Shaping a minibinder against a Lon protease

The binder covers a mixed surface on the ATP-dependent Lon protease of Paracoccaceae: a loop bearing isoleucine and leucine, a nearby aspartate, aromatic side chains, several arginines, and backbone groups open to hydrogen bonding.

The target sequence, possibly a single domain: MPMLSPYDRVWLDRALVAIAAAEKGPSKSDLSTAPKLNLWIPQVNYRGELVLEGEVKAHPILGDDVIITSPLIALDPDRRWARTTSRWYRLGQCQLVTEQEETAHFHRLKIAPPNREQMQRRLAVYIEHLKQQDEEDRKAQAEANH

The starting binder, 84 residues with three helices: MRRDDIDIEELKRTLEQMYEVAEAAGLDPSMFAVDANEDELAEEIKELSRKLMRMIDELIEEAEKGDDDNRELYEIKDRLSRLW

Structure prediction before any mutation:
């Protein structure tokens, strides 16, 4: 496996930090300082990664805007917060109000079965993929330095 | 959220990443150059991110008009979203 570019290595390092943070869960301070994402909806970007689309308030860089986030690492089962590769978000109202809307949308996203448990499994698979990329890149770096 | 220490470092890193995205898209990074003090940096980066996103969208549209493959441009657009 070829070594990651410097750009891809930086982004993988940020994703690994996010994974470690998600494993611990957010602190009160993490959530009190996090931007709030309203009218949010899960989407899949062109790289096949789960992301959130929504209306953000108090984003540290963008302020108030309509955004598509960096890739999703963790989504609170109670939908109070999310962790992306870049940061924590507090979550407001989801665009998917009814269970029927949620099921139809998950089906469009190719989540099968189209339920919350399978969405969580997709996130876990993505996390394992990122950890495998890290291990493969570290091995490639070690071989190149030999 | 506006903590001076953390926001400034993140803003500088974000700007560097935006220059790399512009270069990957084939745009001259000097079109996005920022000469702002730290107090103005957040607003300048916000304006530049919108400008860069618009220019990438225009490149995608032009590729579609020419029936050219635009997958790489969409992947570059995803790289910009990775900052959020």
């Amino acid at each position: 496996m070829p070594m990651l570019s410097p750009y891809d290595r930086v982004w993988l390092d940020r994703a690994l930090v996010a994974i470690a943070a998600a494993e611990k869960g957010p602190s009160k301070s993490d959530l009190s300082t996090a931007p709030k994402l309203n009218l949010w909806i899960p989407q899949v970007n062109y790289r096949g990664e789960l992301v959130l689309e929504g209306e953000v308030k108090a984003h540290p860089i963008l302020g108030d805007d309509v955004i598509i986030t960096s890739p999703l690492i963790a989504l609170d089962p109670d939908r109070r917060w999310a962790r992306t590769t870049s940061r924590w978000y507090r979550l407001g109202q989801c665009q998917l109000v009814t269970e029927q809307e949620e099921t139809a949308h998950f089906h469009r996203l190719k989540i099968a079965p189209p339920n919350r448990e399978q969405m969580q499994r997709r996130l876990a698979v993505y996390i394992e993929h990122l950890k495998q990329q890290d291990e493969e890149d570290r091995k490639a770096q070690a071989e190149a330095n030999h | 959220m506006r903590r001076d220490d953390i926001d400034i470092e993140e803003l500088k890193r974000t700007l560097e990443q935006m220059y790399e995205v512009a270069e990957a898209a084939g745009l001259d990074p000097s079109m996005f150059a920022v000469d702002a003090n730290e107090d103005e940096l957040a607003e300048e980066i916000k304006e530049l991110s919108r400008k860069l996103m618009r220019m990438i969208d225009e490149l995608i549209e032009e590729a579609e008009k020419g029936d050219d493959d635009n997958r790489e441009l969409y992947e570059i657009k995803d790289r910009l979203s990775r900052l959020w």

All structures and binding effects here are predicted by computation, not measured in a laboratory. Each round alters the parent sequence, meaning the best design so far, and every swap is in the binder.

Round 1 puts arginine in place of Met53, a second-helix residue with no lasting target contact. How does the design fare?

Prediction: It ranks far better and becomes the parent sequence. Arg53 forms a salt bridge with target Asp65 and a hydrogen bond to the backbone of target Val66. A long, positive side chain appears to exploit polar partners that methionine cannot.

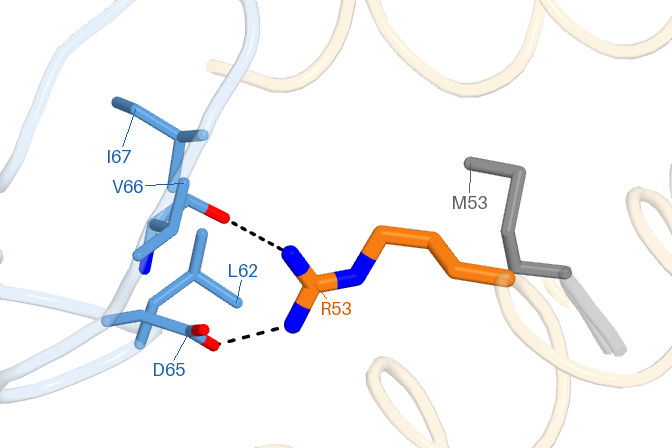
Arginine (orange) in place of Met53 (gray), with target Leu62, Asp65, Val66 and Ile67 (blue). Each close-up shows one of several predicted models, with close polar atoms joined by dashes; some don't hold up in repeat predictions, and the text doesn't count them.

Round 2 combines glycine in place of Ala42, which grazes target Ile61 from the second helix, with glutamate in place of Arg79, which rests against target Tyr7 from the third. What follows?

Prediction: The ranking hardly moves, so the parent sequence stays. Gly42 remains marginal, while Glu79 keeps the Tyr7 contact and adds a hydrogen bond to it. Position 79 may accept either charge, though the swaps could offset each other.

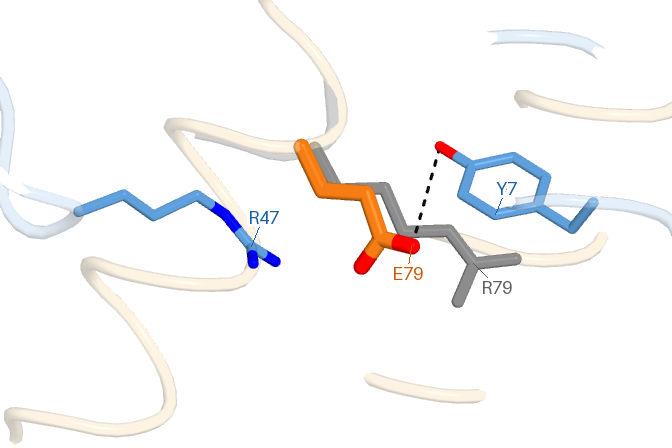
Glutamate in place of Arg79, with target Tyr7 and Arg47.

In round 3, what comes of arginine in place of Tyr74, a third-helix residue lying against target Tyr46?

Prediction: The variant scores about level and is set aside. Arg74 also lies against Tyr46, suggesting that this contact needs no aromatic ring from the binder.

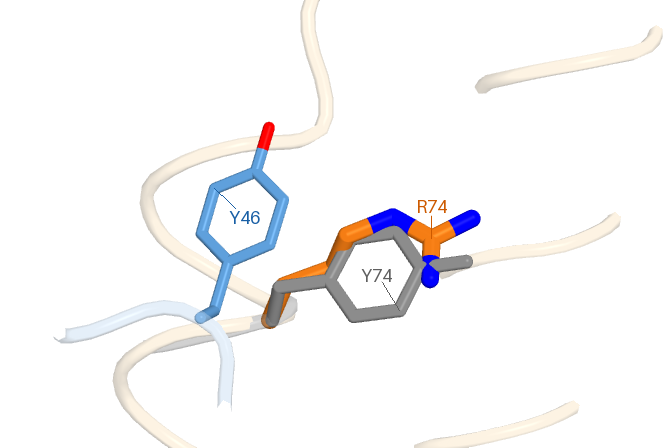
Arginine in place of Tyr74, with target Tyr46.

Round 4 tries alanine in place of Lys46, which meets target Leu62 from the second helix. Better or worse?

Prediction: This design ranks better and is carried forward. Ala46 still touches Leu62, and binder Ile45 now reaches target Ile61. A small side chain probably lets the helix settle against this hydrophobic loop.

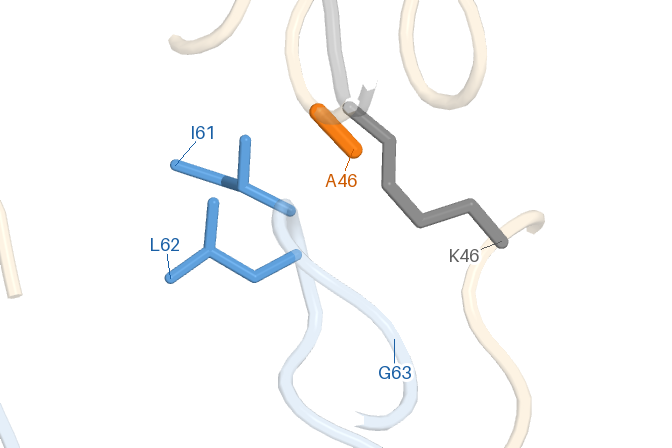
Alanine in place of Lys46, with target Ile61, Leu62 and Gly63.

Round 5 brings leucine in place of Arg71, another third-helix neighbor of target Tyr46. Does it matter?

Prediction: The rank is about the same, and the swap is not kept. Leu71 has no stable target contact, so the one lost seems to contribute little.

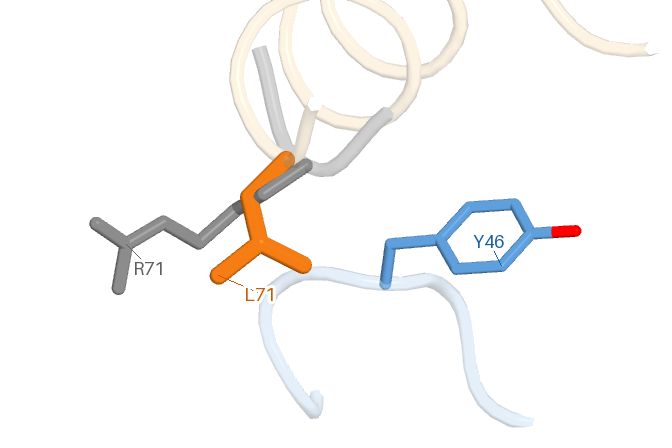
Leucine in place of Arg71, with target Tyr46.

In round 6, what happens with methionine in place of Ala46, which touches target Leu62?

Prediction: The design scores far below the parent sequence. Met46 contacts target Ile61, Leu62 and Gly63, but binder Ile6 loses target Pro60, and binder Leu11 and Ile45 lose target Ile61. The added bulk likely props the surrounding surfaces apart.

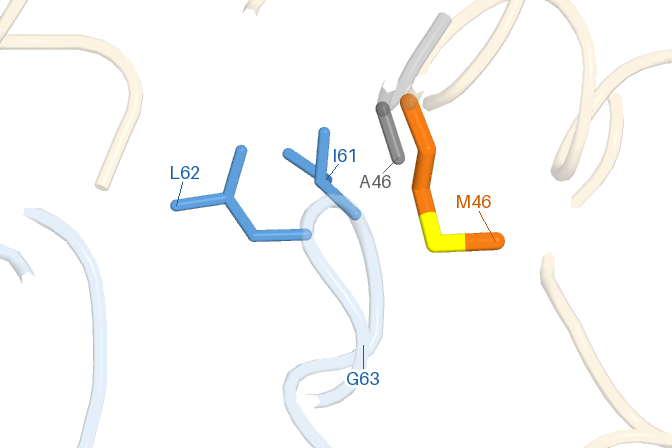
Methionine in place of Ala46, with target Ile61, Leu62 and Gly63.

Round 7 pairs phenylalanine in place of Gln17, a first-helix residue without a regular target partner, with histidine in place of Ala42, which skims target Pro60 and Ile61. Where does the pair land?

Prediction: It ranks worse. Phe17 meets target Tyr7 and Trp11, while His42 presses on Pro60 and Ile61 and hydrogen-bonds to the Pro60 backbone. However, binder Leu11, Ile45 and Trp84 all leave Ile61. The new contacts may displace more useful ones, with either swap responsible.

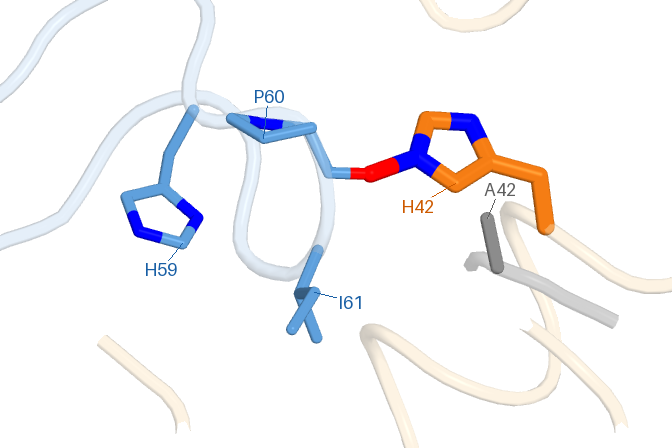
Histidine in place of Ala42, with target His59, Pro60 and Ile61.

Round 8 puts valine in place of Ile6, a loop residue against target Pro60 and Ile61, and serine in place of Arg53, the partner of target Asp65 and Val66. What is the effect?

Prediction: The variant scores below the parent sequence. Val6 retains only Pro60, and Ser53 loses both partners. Given round 1, the missing arginine is a plausible cause, although valine may contribute.

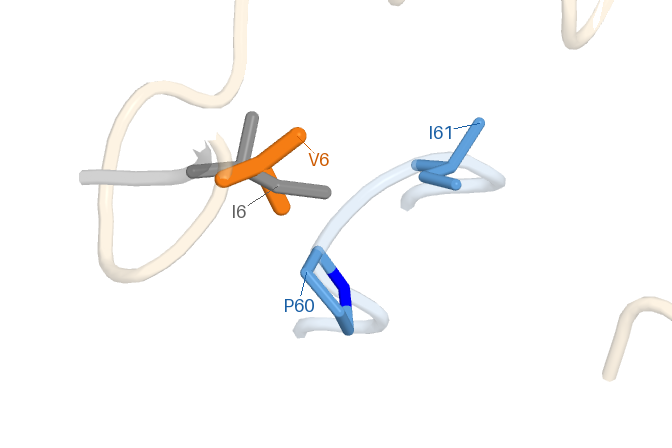
Valine in place of Ile6, with target Pro60 and Ile61.

Round 9 has lysine in place of Ser49, which brushes target Leu62 from the second helix, and serine in place of Asp78, which contacts target Asn45 and hydrogen-bonds to the target's Tyr46 backbone from the third. How does this compare?

Prediction: It ranks far worse, and no reliable bound arrangement emerges. Crowding by lysine or loss of the aspartate's hydrogen bond could be responsible; this round cannot separate them.

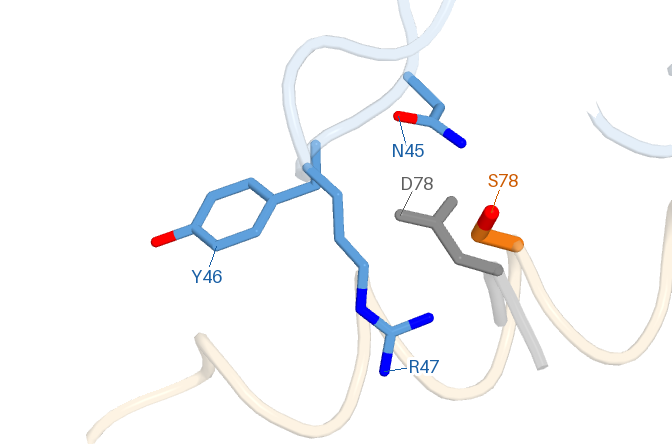
Serine in place of Asp78, overlaid on the earlier design's pose, with target Asn45, Tyr46 and Arg47.

For round 10, what about phenylalanine in place of Ala46, beside target Leu62?

Prediction: This scores far below the parent sequence. The ring touches target Ile61, Leu62 and Gly63, while binder Trp84 trades target Ile61 and Arg87 for Ile68 and Thr69. Lysine, methionine and phenylalanine all trail alanine, which points to size as the problem.

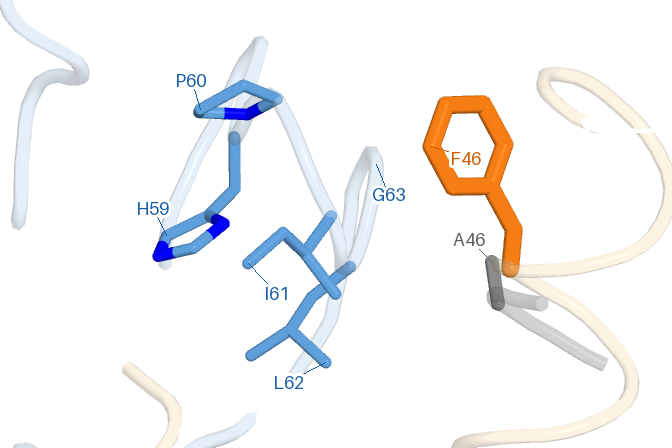
Phenylalanine in place of Ala46, with target His59 through Gly63.

Round 11 sets isoleucine in place of Arg79, which has no persistent target contact in the current parent sequence. What changes?

Prediction: The design ranks worse. Ile79 touches target Tyr7, but binder Ile45 and Trp84 lose target Ile61. Since glutamate seems tolerated here, a flexible polar residue may suit this helix position better than a branched hydrophobic one.

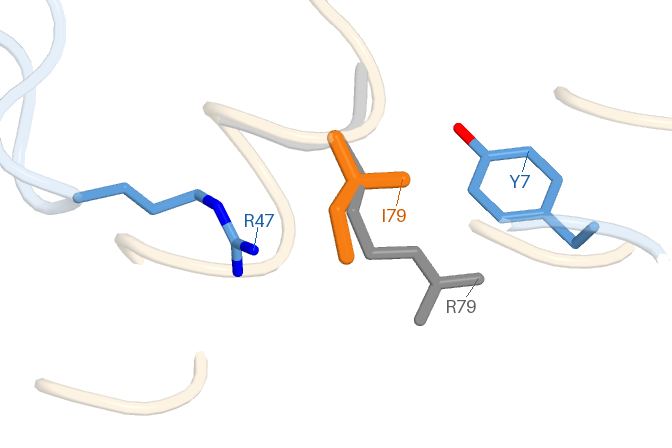
Isoleucine in place of Arg79, with target Tyr7 and Arg47.

In round 12, how does the binder take proline in place of Ala42, at the fringe of target Pro60 and Ile61?

Prediction: It ranks far worse, and its placement on the target is uncertain. Proline lacks the backbone hydrogen used in helical bonding and may distort the second helix.

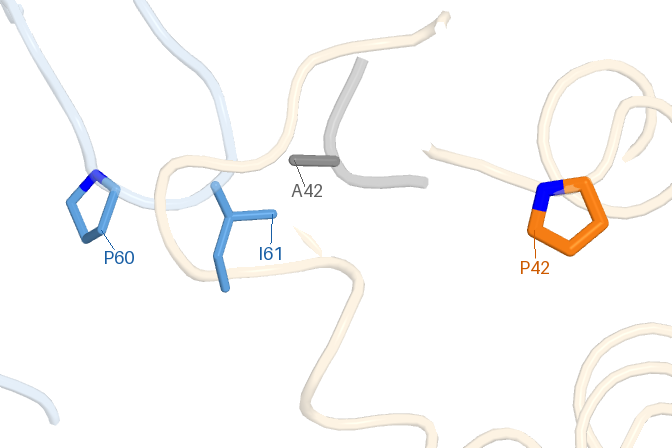
Proline in place of Ala42, overlaid on the earlier design's pose, with target Pro60 and Ile61.

Round 13 uses histidine in place of Arg3, a loop residue in faint contact with target His59 through Gly63, and arginine in place of Glu20, a first-helix residue with no consistent target partner. What results?

Prediction: The pair scores far below the parent sequence, with no dependable model of the complex. The old contacts do not explain this, and neither swap can be singled out.

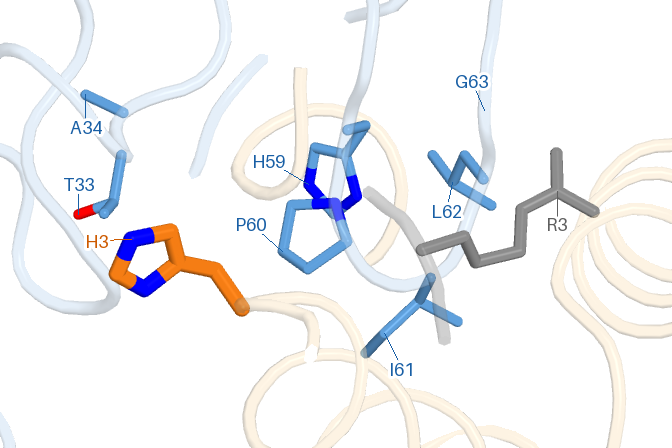
Histidine in place of Arg3, overlaid on the earlier design's pose, with target Thr33, Ala34 and His59 through Gly63.

Round 14 tests only serine in place of Asp78, the partner of target Asn45 and the Tyr46 backbone. How does it do alone?

Prediction: Again the design ranks far worse and cannot be placed with confidence. This swap suffices to explain round 9, though the lysine there remains untested alone. Serine is probably too short to replace the carboxylate's bond to the target backbone.

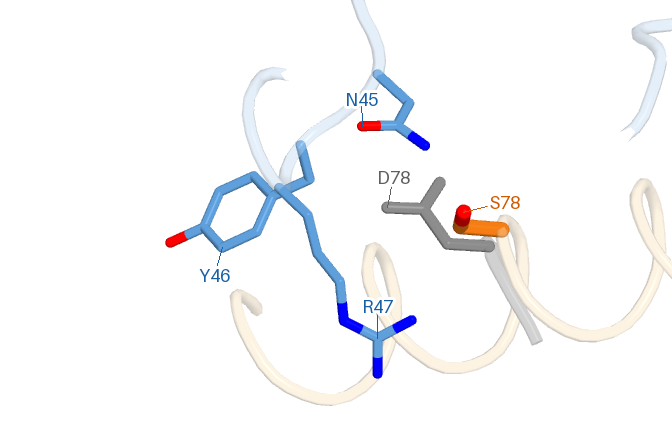
Serine in place of Asp78, overlaid on the earlier design's pose, with target Asn45, Tyr46 and Arg47.

Round 15 puts asparagine in place of Ser81 and alanine in place of Arg82, both in the third helix. Ser81 shares a backbone hydrogen bond with target Ser70. Arg82 touches target Trp11, bonds through its backbone to target Ser86, and sits near target Arg47. What is the outcome?

Prediction: The pair scores above the parent sequence and replaces it. The backbone bonds and the Trp11 contact survive, Asn81 gains target Ile68, and Ala82 removes a positive charge beside Arg47. Added packing, eased repulsion or both could explain the gain.

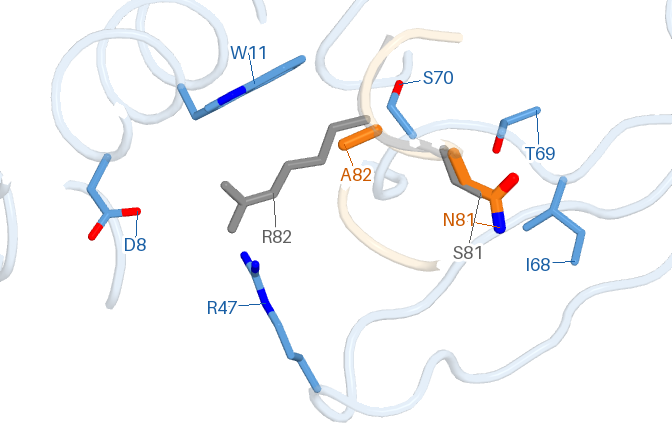
Asparagine in place of Ser81 and alanine in place of Arg82, with target Trp11, Arg47, Ile68 and Ser70.

Round 16 tries isoleucine in place of Trp84, the terminal residue, which rests on target Ile61 and Leu62 and bonds through its backbone to target Arg87 and Tyr89. Where does this rank?

Prediction: It ranks far worse. Ile84 keeps those partners except Tyr89, and binder Arg53 loses target Asp65 and Val66. The large ring may help position the wider interface.

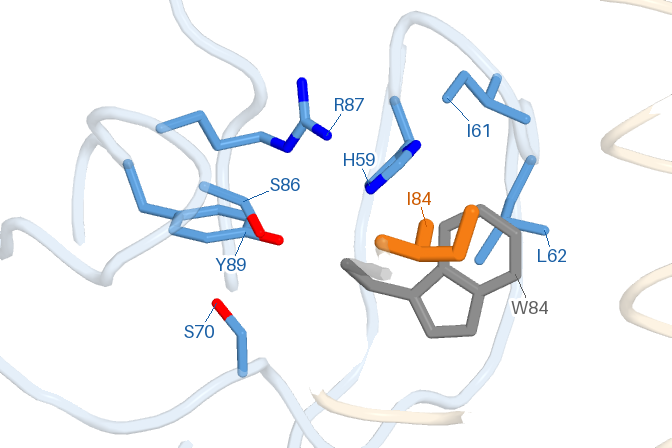
Isoleucine in place of Trp84, with target Ile61, Leu62, Arg87 and Tyr89.

In round 17, what follows from methionine in place of Leu83, which leans on target Trp11 from the third helix?

Prediction: The two designs rank about equally, and leucine stays. Met83 only grazes target Trp11, Ser86 and Arg87, so close packing here seems dispensable.

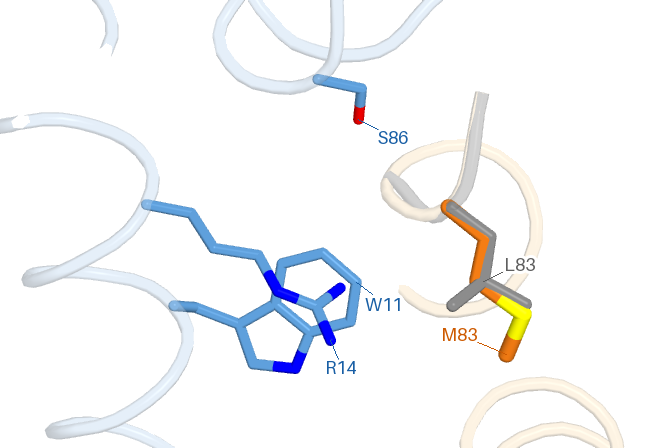
Methionine in place of Leu83, with target Trp11, Arg14 and Ser86.

Round 18 puts glutamine in place of Arg13, a first-helix residue near the likewise positive target Arg14. How does the design respond?

Prediction: It scores about level, leaving the parent sequence in place. Gln13 only brushes Arg14, and the repulsion it removes appears to cost little.

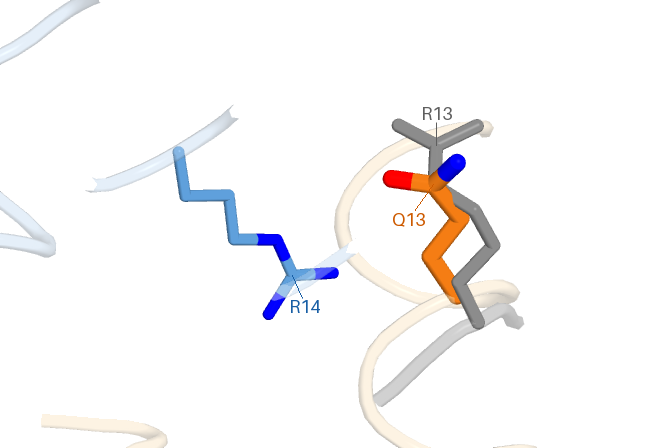
Glutamine in place of Arg13, with target Arg14.

The best design comes from round 15 and carries Ala46, Arg53, Asn81 and Ala82. It ranks far better than the start, with a confidently predicted interface.

Its sequence: MRRDDIDIEELKRTLEQMYEVAEAAGLDPSMFAVDANEDELAEEIAELSRKLRRMIDELIEEAEKGDDDNRELYEIKDRLNALW

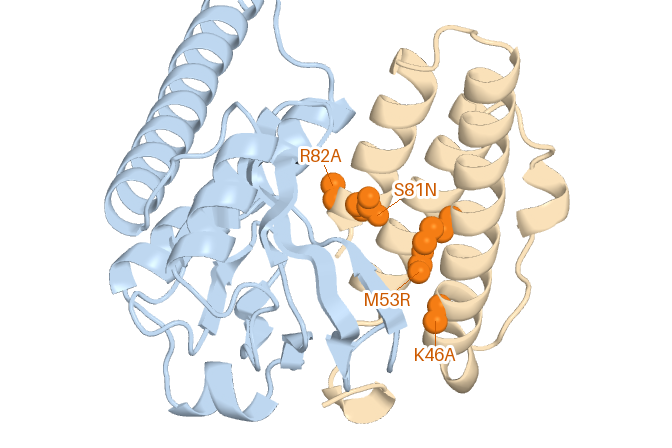
The final complex, with the target pale blue, the binder pale orange, and side chains that differ from the start as orange spheres.

Against this target, the predictions favor a binder with arginine at 53 for target Asp65 and the Val66 backbone, aspartate at 78 for the target backbone around Tyr46, and tryptophan at 84 over target Ile61 and Leu62. They prefer a small residue at binder position 46, apparently so that binder Leu11 and Ile45 can reach the same hydrophobic loop, and they favor binder Asn81 and Ala82 as a pair.

Binder positions 13, 71, 74 and 83 tolerate the swaps tried. The predictions argue against bulk at 46, proline at 42, serine at 78, isoleucine at 79 or 84, and histidine at 3 combined with arginine at 20. They also tend to disfavor new contacts won at the expense of existing packing around target Ile61.